Interviewer: What surface does this binder cover?

Designer: A long helical face of a spore coat protein from Bacillota, where hydrophobic patches alternate with polar and charged side chains. Every structure and outcome here is predicted, and none is measured.

Interviewer: The target sequence is: MAGLTTKELGLIEDNLRQEHLMVQKYNMYANQVKDPEIKNLCQQLRDLHQSHTDILMKHLNEASKMQ

The 94-residue minibinder starts as: SLYSLIEALKELEGMPNAVARALLKFALKRAKTEFKQFKKVLKKAKDKGNKKLVKKILKRAIADYKKRVNNIIDAFGLDEYKEEFDDILKDALN

Predicted structure:
Amino acid sequence: MAGLTTKELGLIEDNLRQEHLMVQKYNMYANQVKDPEIKNLCQQLRDLHQSHTDILMKHLNEASKMQ
Amino acid sequence: SLYSLIEALKELEGMPNAVARALLKFALKRAKTEFKQFKKVLKKAKDKGNKKLVKKILKRAIADYKKRVNNIIDAFGLDEYKEEFDDILKDALN
Repeated sequence: MAGLTTKELGLIEDNLRQEHLMVQKYNMYANQVKDPEIKNLCQQLRDLHQSHTDILMKHLNEASKMQ
Repeated sequence: SLYSLIEALKELEGMPNAVARALLKFALKRAKTEFKQFKKVLKKAKDKGNKKLVKKILKRAIADYKKRVNNIIDAFGLDEYKEEFDDILKDALN
């Protein structure tokens, strides 16, 4: 994998921040919602965005090693 | 998930702006999946208050994906992905 440009690193970091915000948002919705099906959806989406955070973090770490 | 992003990076290897393209394809696939999940819950919701809440959350998710997708498209000149995103939005609002 070639080294990332400054612009590409910034893009990955922005996407990481957005995934973290989505985790916080869906966790807040899950705690607020009473209906079990809607609560379960929000919890699933929270966990899904957390897994994306992990994926993006791995790519960012790999890119920093190549620079 | 992890497999999907790695698969996209492999398919786009050698293309200009490959990382941006991979992130964009990843965001589009995610948006399509998430919007389908919201619509499934909307079809099953019986309580008027619950329907209103799910619609509000979906509307916010659409706005968040519009911002993310348009930022990538604008930053890297990837207008060829706009039609795919428009189709996903049409499906979500239908």

Each candidate is built on the incumbent, the best design so far. Rate K44I with R68K: helps, hurts, or neutral?

Designer: Binder Lys44 and Arg68 form salt bridges with target Glu37 and Glu19, respectively. The pair is predicted to hurt. No reliable pose emerges, so lost charge pairing is only a possible cause.

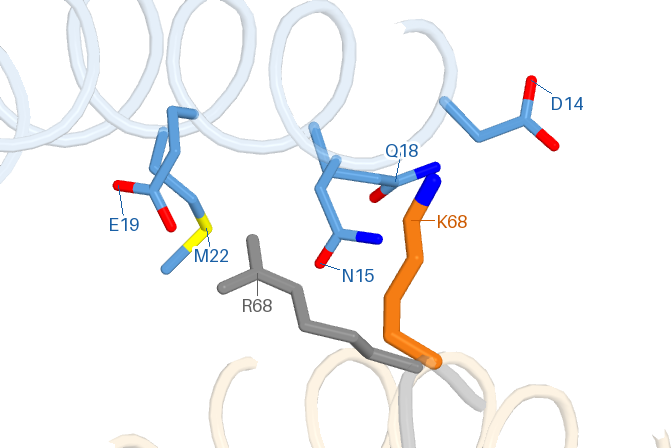
R68K near target Gln18 and Glu19, overlaid on the earlier pose, with the old side chain gray, the new one orange and target residues blue. Here and below, any dashes link polar atoms that lie close in one sampled model; some don't hold up in repeat predictions, and the text doesn't count them.

Interviewer: What happens to binding with V19M and A20L?

Designer: Binder Val19 rests against target Glu8 and Ile12, while Ala20 grazes target Leu11. Predicted binding goes down. The binder cannot be placed with confidence, though two larger side chains may crowd this patch.

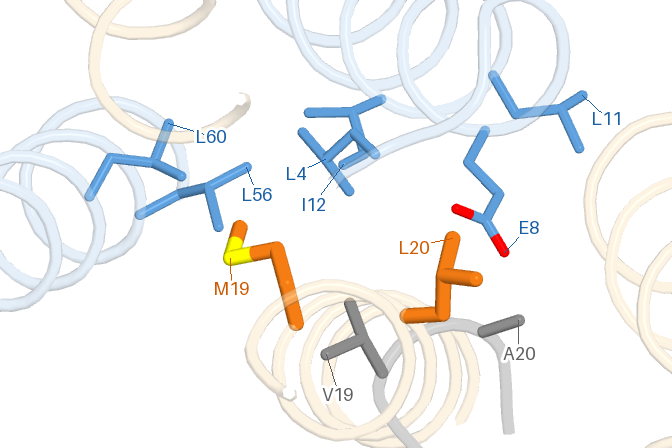
V19M and A20L near target Glu8, Leu11 and Ile12.

Interviewer: Where does V41W with L53F stand against the incumbent?

Designer: Binder Val41 touches target Leu41, and binder Leu53 touches target Val33. The candidate is predicted to be level, so the incumbent stays. Both rings reach target Ile38, and the tryptophan hydrogen-bonds to the backbone of target Glu37, without evident benefit.

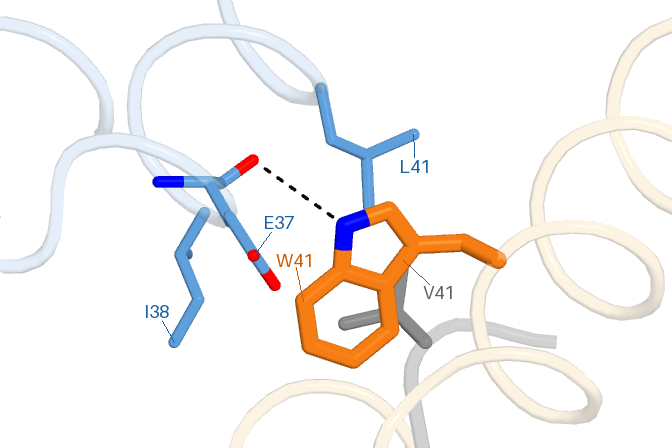
V41W beside target Glu37, Ile38 and Leu41.

Interviewer: Is V54A with I57T predicted to be an improvement?

Designer: In the binder's third helix, Val54 meets target Ile38 and Ile57 meets target Tyr29. No, this is a step backward. The pose is uncertain, but smaller or more polar side chains plausibly cover that hydrophobic patch less well.

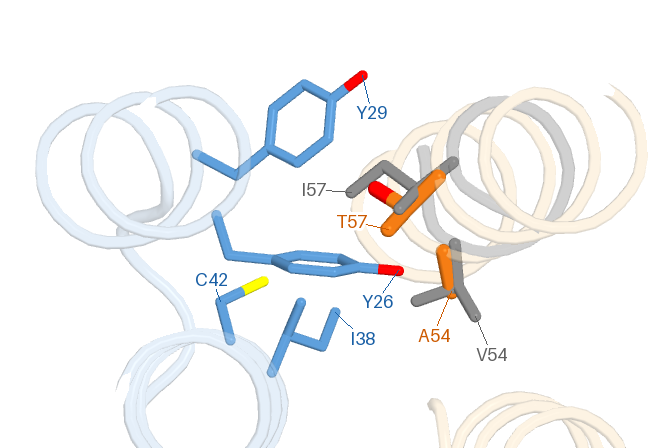
V54A and I57T near target Tyr29 and Ile38, overlaid on the earlier pose.

Interviewer: How do Y3D and I6D affect recognition of the target?

Designer: Near the binder's N-terminus, Tyr3 has no steady contact and Ile6 only brushes target His59. Modelled recognition improves, and both changes are kept. Both aspartates form salt bridges with target Lys58, while Asp3 also touches target Ile55 and Asp6 hydrogen-bonds to target His59. Charge complementarity probably helps, though their contributions cannot be separated.

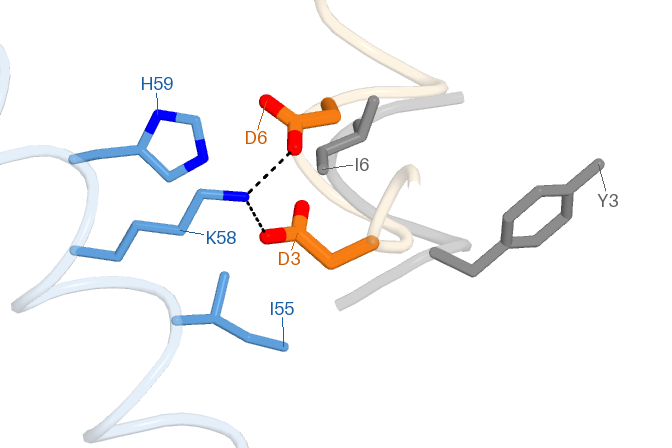
Y3D and I6D beside target Ile55, Lys58 and His59.

Interviewer: Does F38I help, hurt, or make no difference?

Designer: Phe38, in the binder's second helix, lies against target Tyr26, Leu41 and Leu45. The change is predicted to help greatly and is carried forward. Isoleucine keeps both leucines and gives up the tyrosine, suggesting that a compact aliphatic group fits here better than a ring.

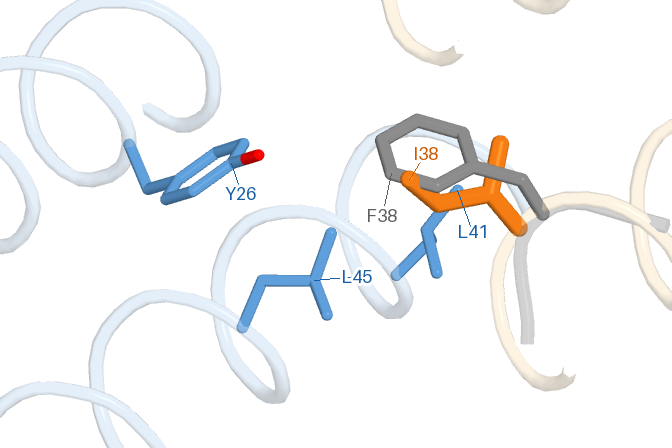
F38I beside target Tyr26, Leu41 and Leu45.

Interviewer: What does N50E do to binding?

Designer: Binder Asn50 hydrogen-bonds to target Asp35 and touches target Ile38. Binding is expected to fall. Glutamate still touches both, but replaces the hydrogen bond with a likely repulsion between negative charges. Binder Ile57 also loses target Tyr29.

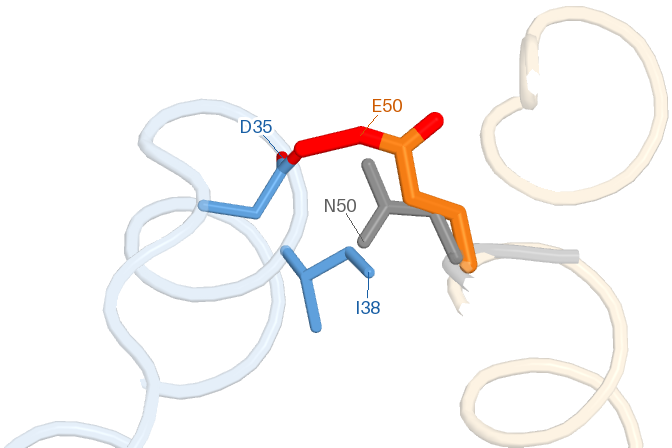
N50E beside target Asp35 and Ile38.

Interviewer: Where does A61F rank against the incumbent?

Designer: Binder Ala61 scarcely reaches target Tyr26. The candidate is predicted to fall far behind. The ring contacts target Met22 and Tyr26, but binder Glu34 loses its packing against that tyrosine and binder Leu53 loses target Ile38. Despite gains elsewhere, the bulk may disturb how the helices sit.

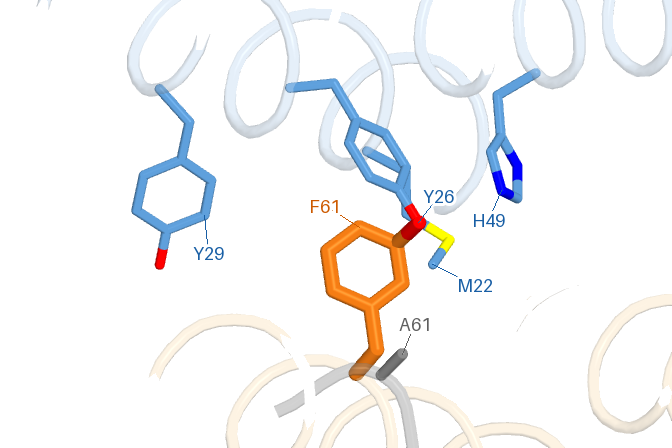
A61F among target Met22, Tyr26, Tyr29 and His49.

Interviewer: Do the predictions make F26M with A75Q an improvement?

Designer: Binder Phe26 leans on target His52 and Ile55, and Ala75 makes a backbone hydrogen bond to target Lys7. Yes, and this becomes the incumbent. Methionine retains only the histidine contact, while glutamine keeps the bond and adds packing against the lysine. Either change could be responsible.

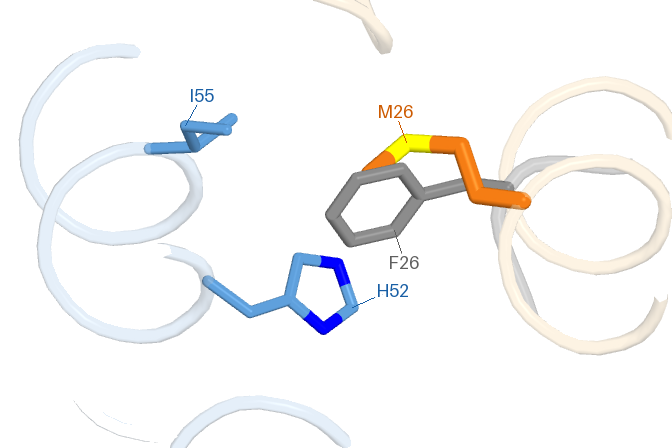
F26M beside target His52 and Ile55.

Interviewer: What is the effect of M26V and Q75K on recognition?

Designer: They replace those same binder residues, which touch target His52 and Lys7. Computed recognition looks essentially the same, and neither is kept. Valine has no steady contact and lysine keeps only the backbone bond, so the lost packing seems to matter little.

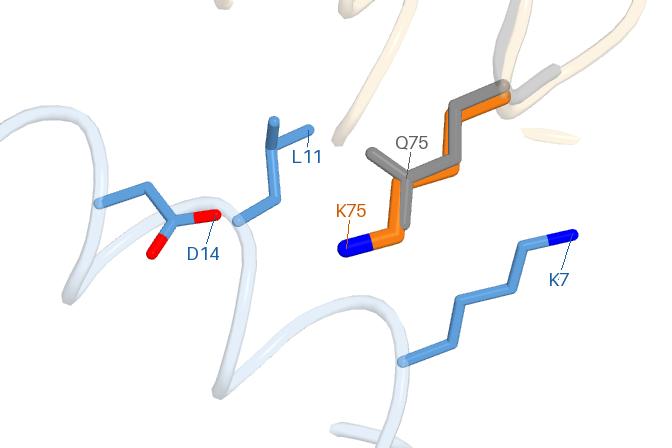
Q75K near target Lys7, Leu11 and Asp14.

Interviewer: How would you rate V54L with F76I?

Designer: Binder Val54 contacts target Ile38, and Phe76 covers target Lys7 and Leu11. The pair is predicted to hurt badly. The binder adopts a different pose, with Leu54 against target Ala63 and Ser64 and Ile76 lacking a stable partner. Altering two distant hydrophobic contacts at once may undermine the original arrangement.

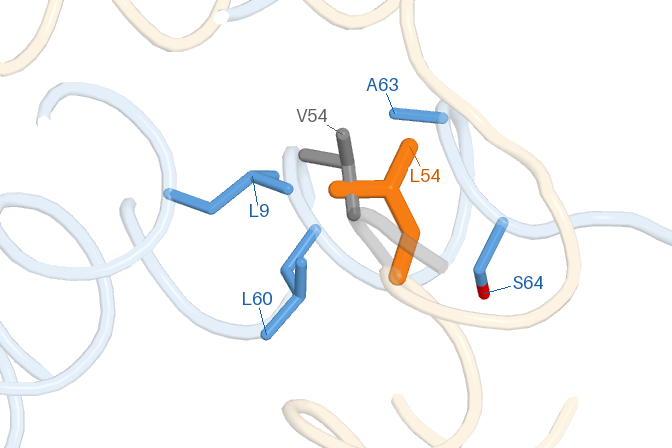
V54L near target Ala63 and Ser64, with the old binder overlaid on the new pose.

Interviewer: What happens to binding with R68V?

Designer: Binder Arg68 lies against target Gln18 and Glu19, with a hydrogen bond to the first and a salt bridge to the second. Predicted binding drops. Valine merely touches the glutamine, so the missing polar interactions are the likely cost.

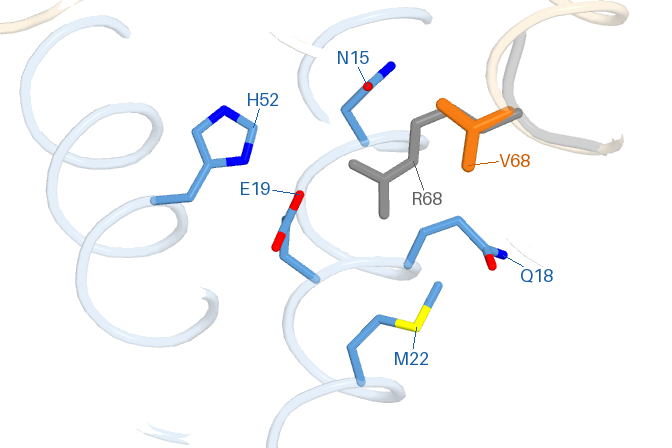
R68V near target Gln18, Glu19 and Met22.

Interviewer: Where does V19Y with R68I stand?

Designer: Binder Val19 touches target Glu8 and Ile12, and Arg68 still holds target Gln18 and Glu19. The prediction puts this far behind the incumbent. Tyrosine keeps only Glu8, isoleucine keeps only Gln18, and binder Asp6 loses its bonds to target Lys58 and His59. The larger ring may shift the binder, but its effect is not isolated.

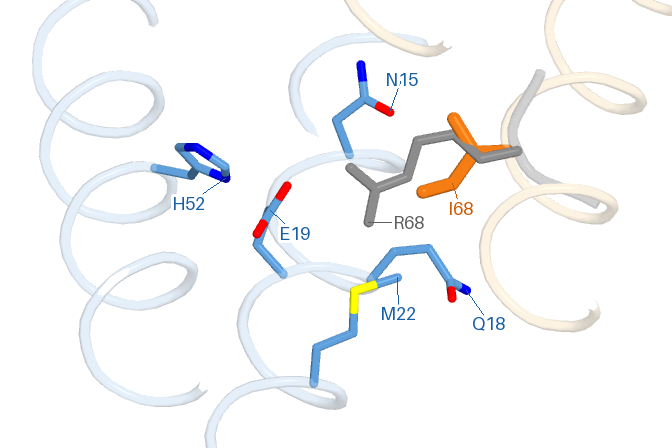
R68I near target Asn15, Gln18 and Glu19.

Interviewer: Is R60E with R68I expected to improve on the incumbent?

Designer: Binder Arg60 sits near the like charge of target Lys25, and Arg68 bonds to target Gln18 and Glu19. Yes, it is a predicted improvement, and both changes are kept. Binder Glu60 forms a salt bridge with that lysine and a hydrogen bond to target Tyr29. Binder Ile68 touches only Gln18, which gains a hydrogen bond from binder Asp64. Turning repulsion into attraction may outweigh the lost arginine bonds, although neither change appears alone.

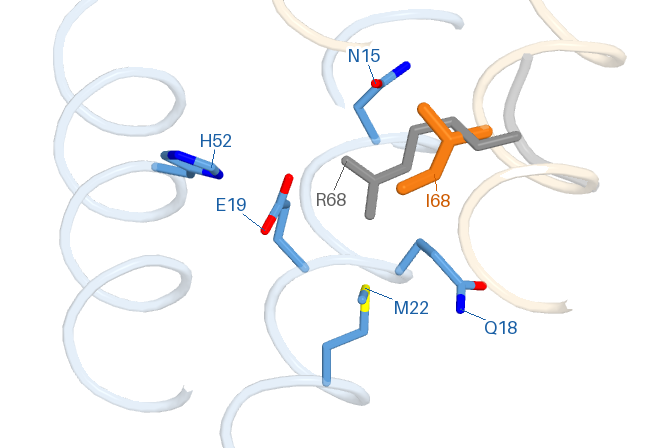
R68I near target Gln18, Glu19 and Met22.

Interviewer: How does recognition respond to D3P and A20L?

Designer: Binder Asp3 engages target Ile55, Lys58 and His59, while Ala20 just grazes target Leu11. Recognition is predicted to suffer. Leucine reaches target Glu8 and Leu11, but proline makes no lasting contact, and binder Ser1 loses its backbone bond to target Lys58. A loosened N-terminus or crowding by the leucine could explain it.

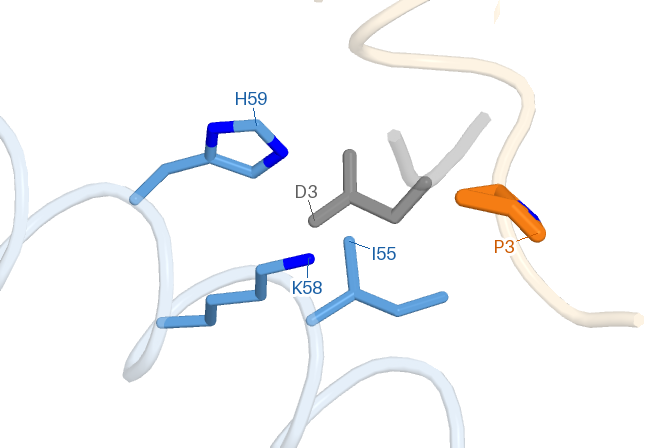
D3P beside target Ile55, Lys58 and His59.

Interviewer: Rate N50A with D64E: helpful, harmful, or neutral?

Designer: Binder Asn50 hydrogen-bonds to target Asp35, while Asp64 bonds to target Gln18 and Lys25 and touches target Met22. The pair is predicted to be very harmful. Alanine hardly reaches the target, and glutamate keeps Met22 and Lys25 but drops Gln18. The lost hydrogen bonds probably contribute, in unknown shares.

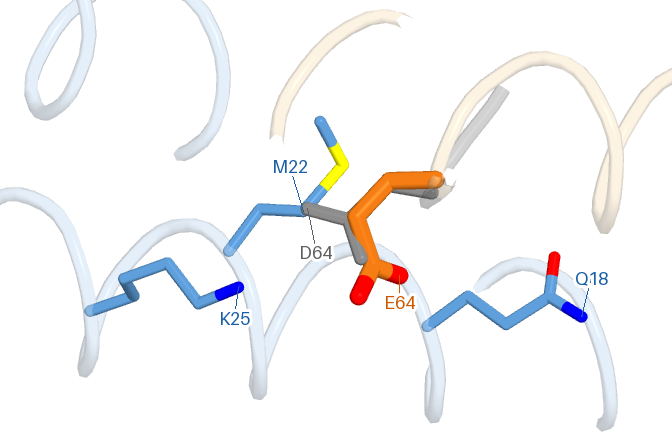
D64E beside target Gln18, Met22 and Lys25.

Interviewer: What becomes of binding with D6S?

Designer: Binder Asp6 forms a salt bridge with target Lys58. Predicted binding stays put, as does the incumbent. Serine hydrogen-bonds to target His59 instead, and binder Ser1 loses its bond to the lysine. Binder Asp3 still pairs with that lysine, which may make a second acid dispensable.

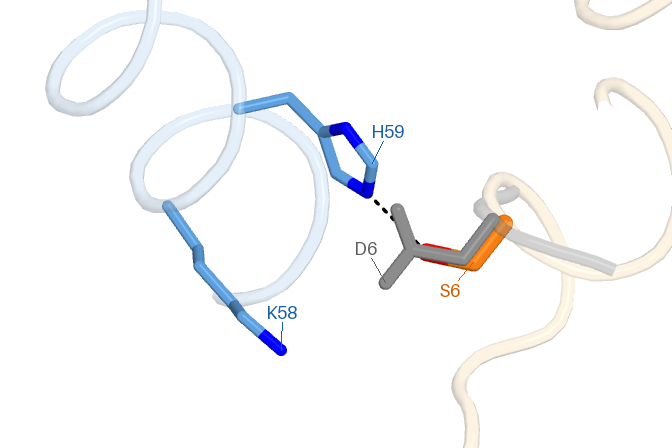
D6S beside target Lys58 and His59.

Interviewer: Which design ranks best overall?

Designer: The one carrying Y3D, I6D, F26M, F38I, R60E, R68I and A75Q, which is predicted to bind far better than the start and has a confidently modelled interface. Its sequence is: SLDSLDEALKELEGMPNAVARALLKMALKRAKTEFKQIKKVLKKAKDKGNKKLVKKILKEAIADYKKIVNNIIDQFGLDEYKEEFDDILKDALN

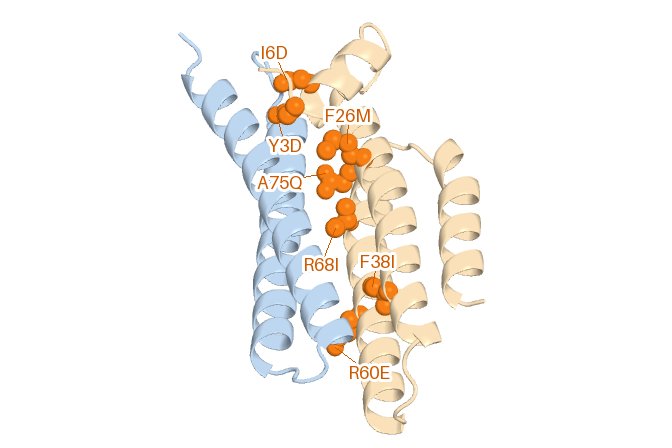
The final complex, with the target pale blue, the binder pale orange and side chains that differ from the start as orange spheres.

Interviewer: What does this target want from a binder?

Designer: The predictions favor hydrophobic side chains of fitting size, most clearly binder Ile38 against target Leu41 and Leu45. They also favor retaining binder Val54, Ile57 and Phe76 over target Ile38, Tyr29 and Leu11, respectively, though that evidence comes from paired changes.

Around these, they favor matched polar groups: an N-terminal acid for target Lys58, binder Glu60 and Asp64 for target Lys25, and neutral Asn50 for target Asp35. At binder position 68, arginine beats valine, and isoleucine comes out ahead only alongside Glu60. Binder positions 6, 26 and 75 appear more tolerant.

They argue against a negative charge facing target Asp35, a ring at binder position 38 or 61, and, less certainly, extra bulk at binder positions 19 and 20. Added contact alone is no assurance of better predicted binding.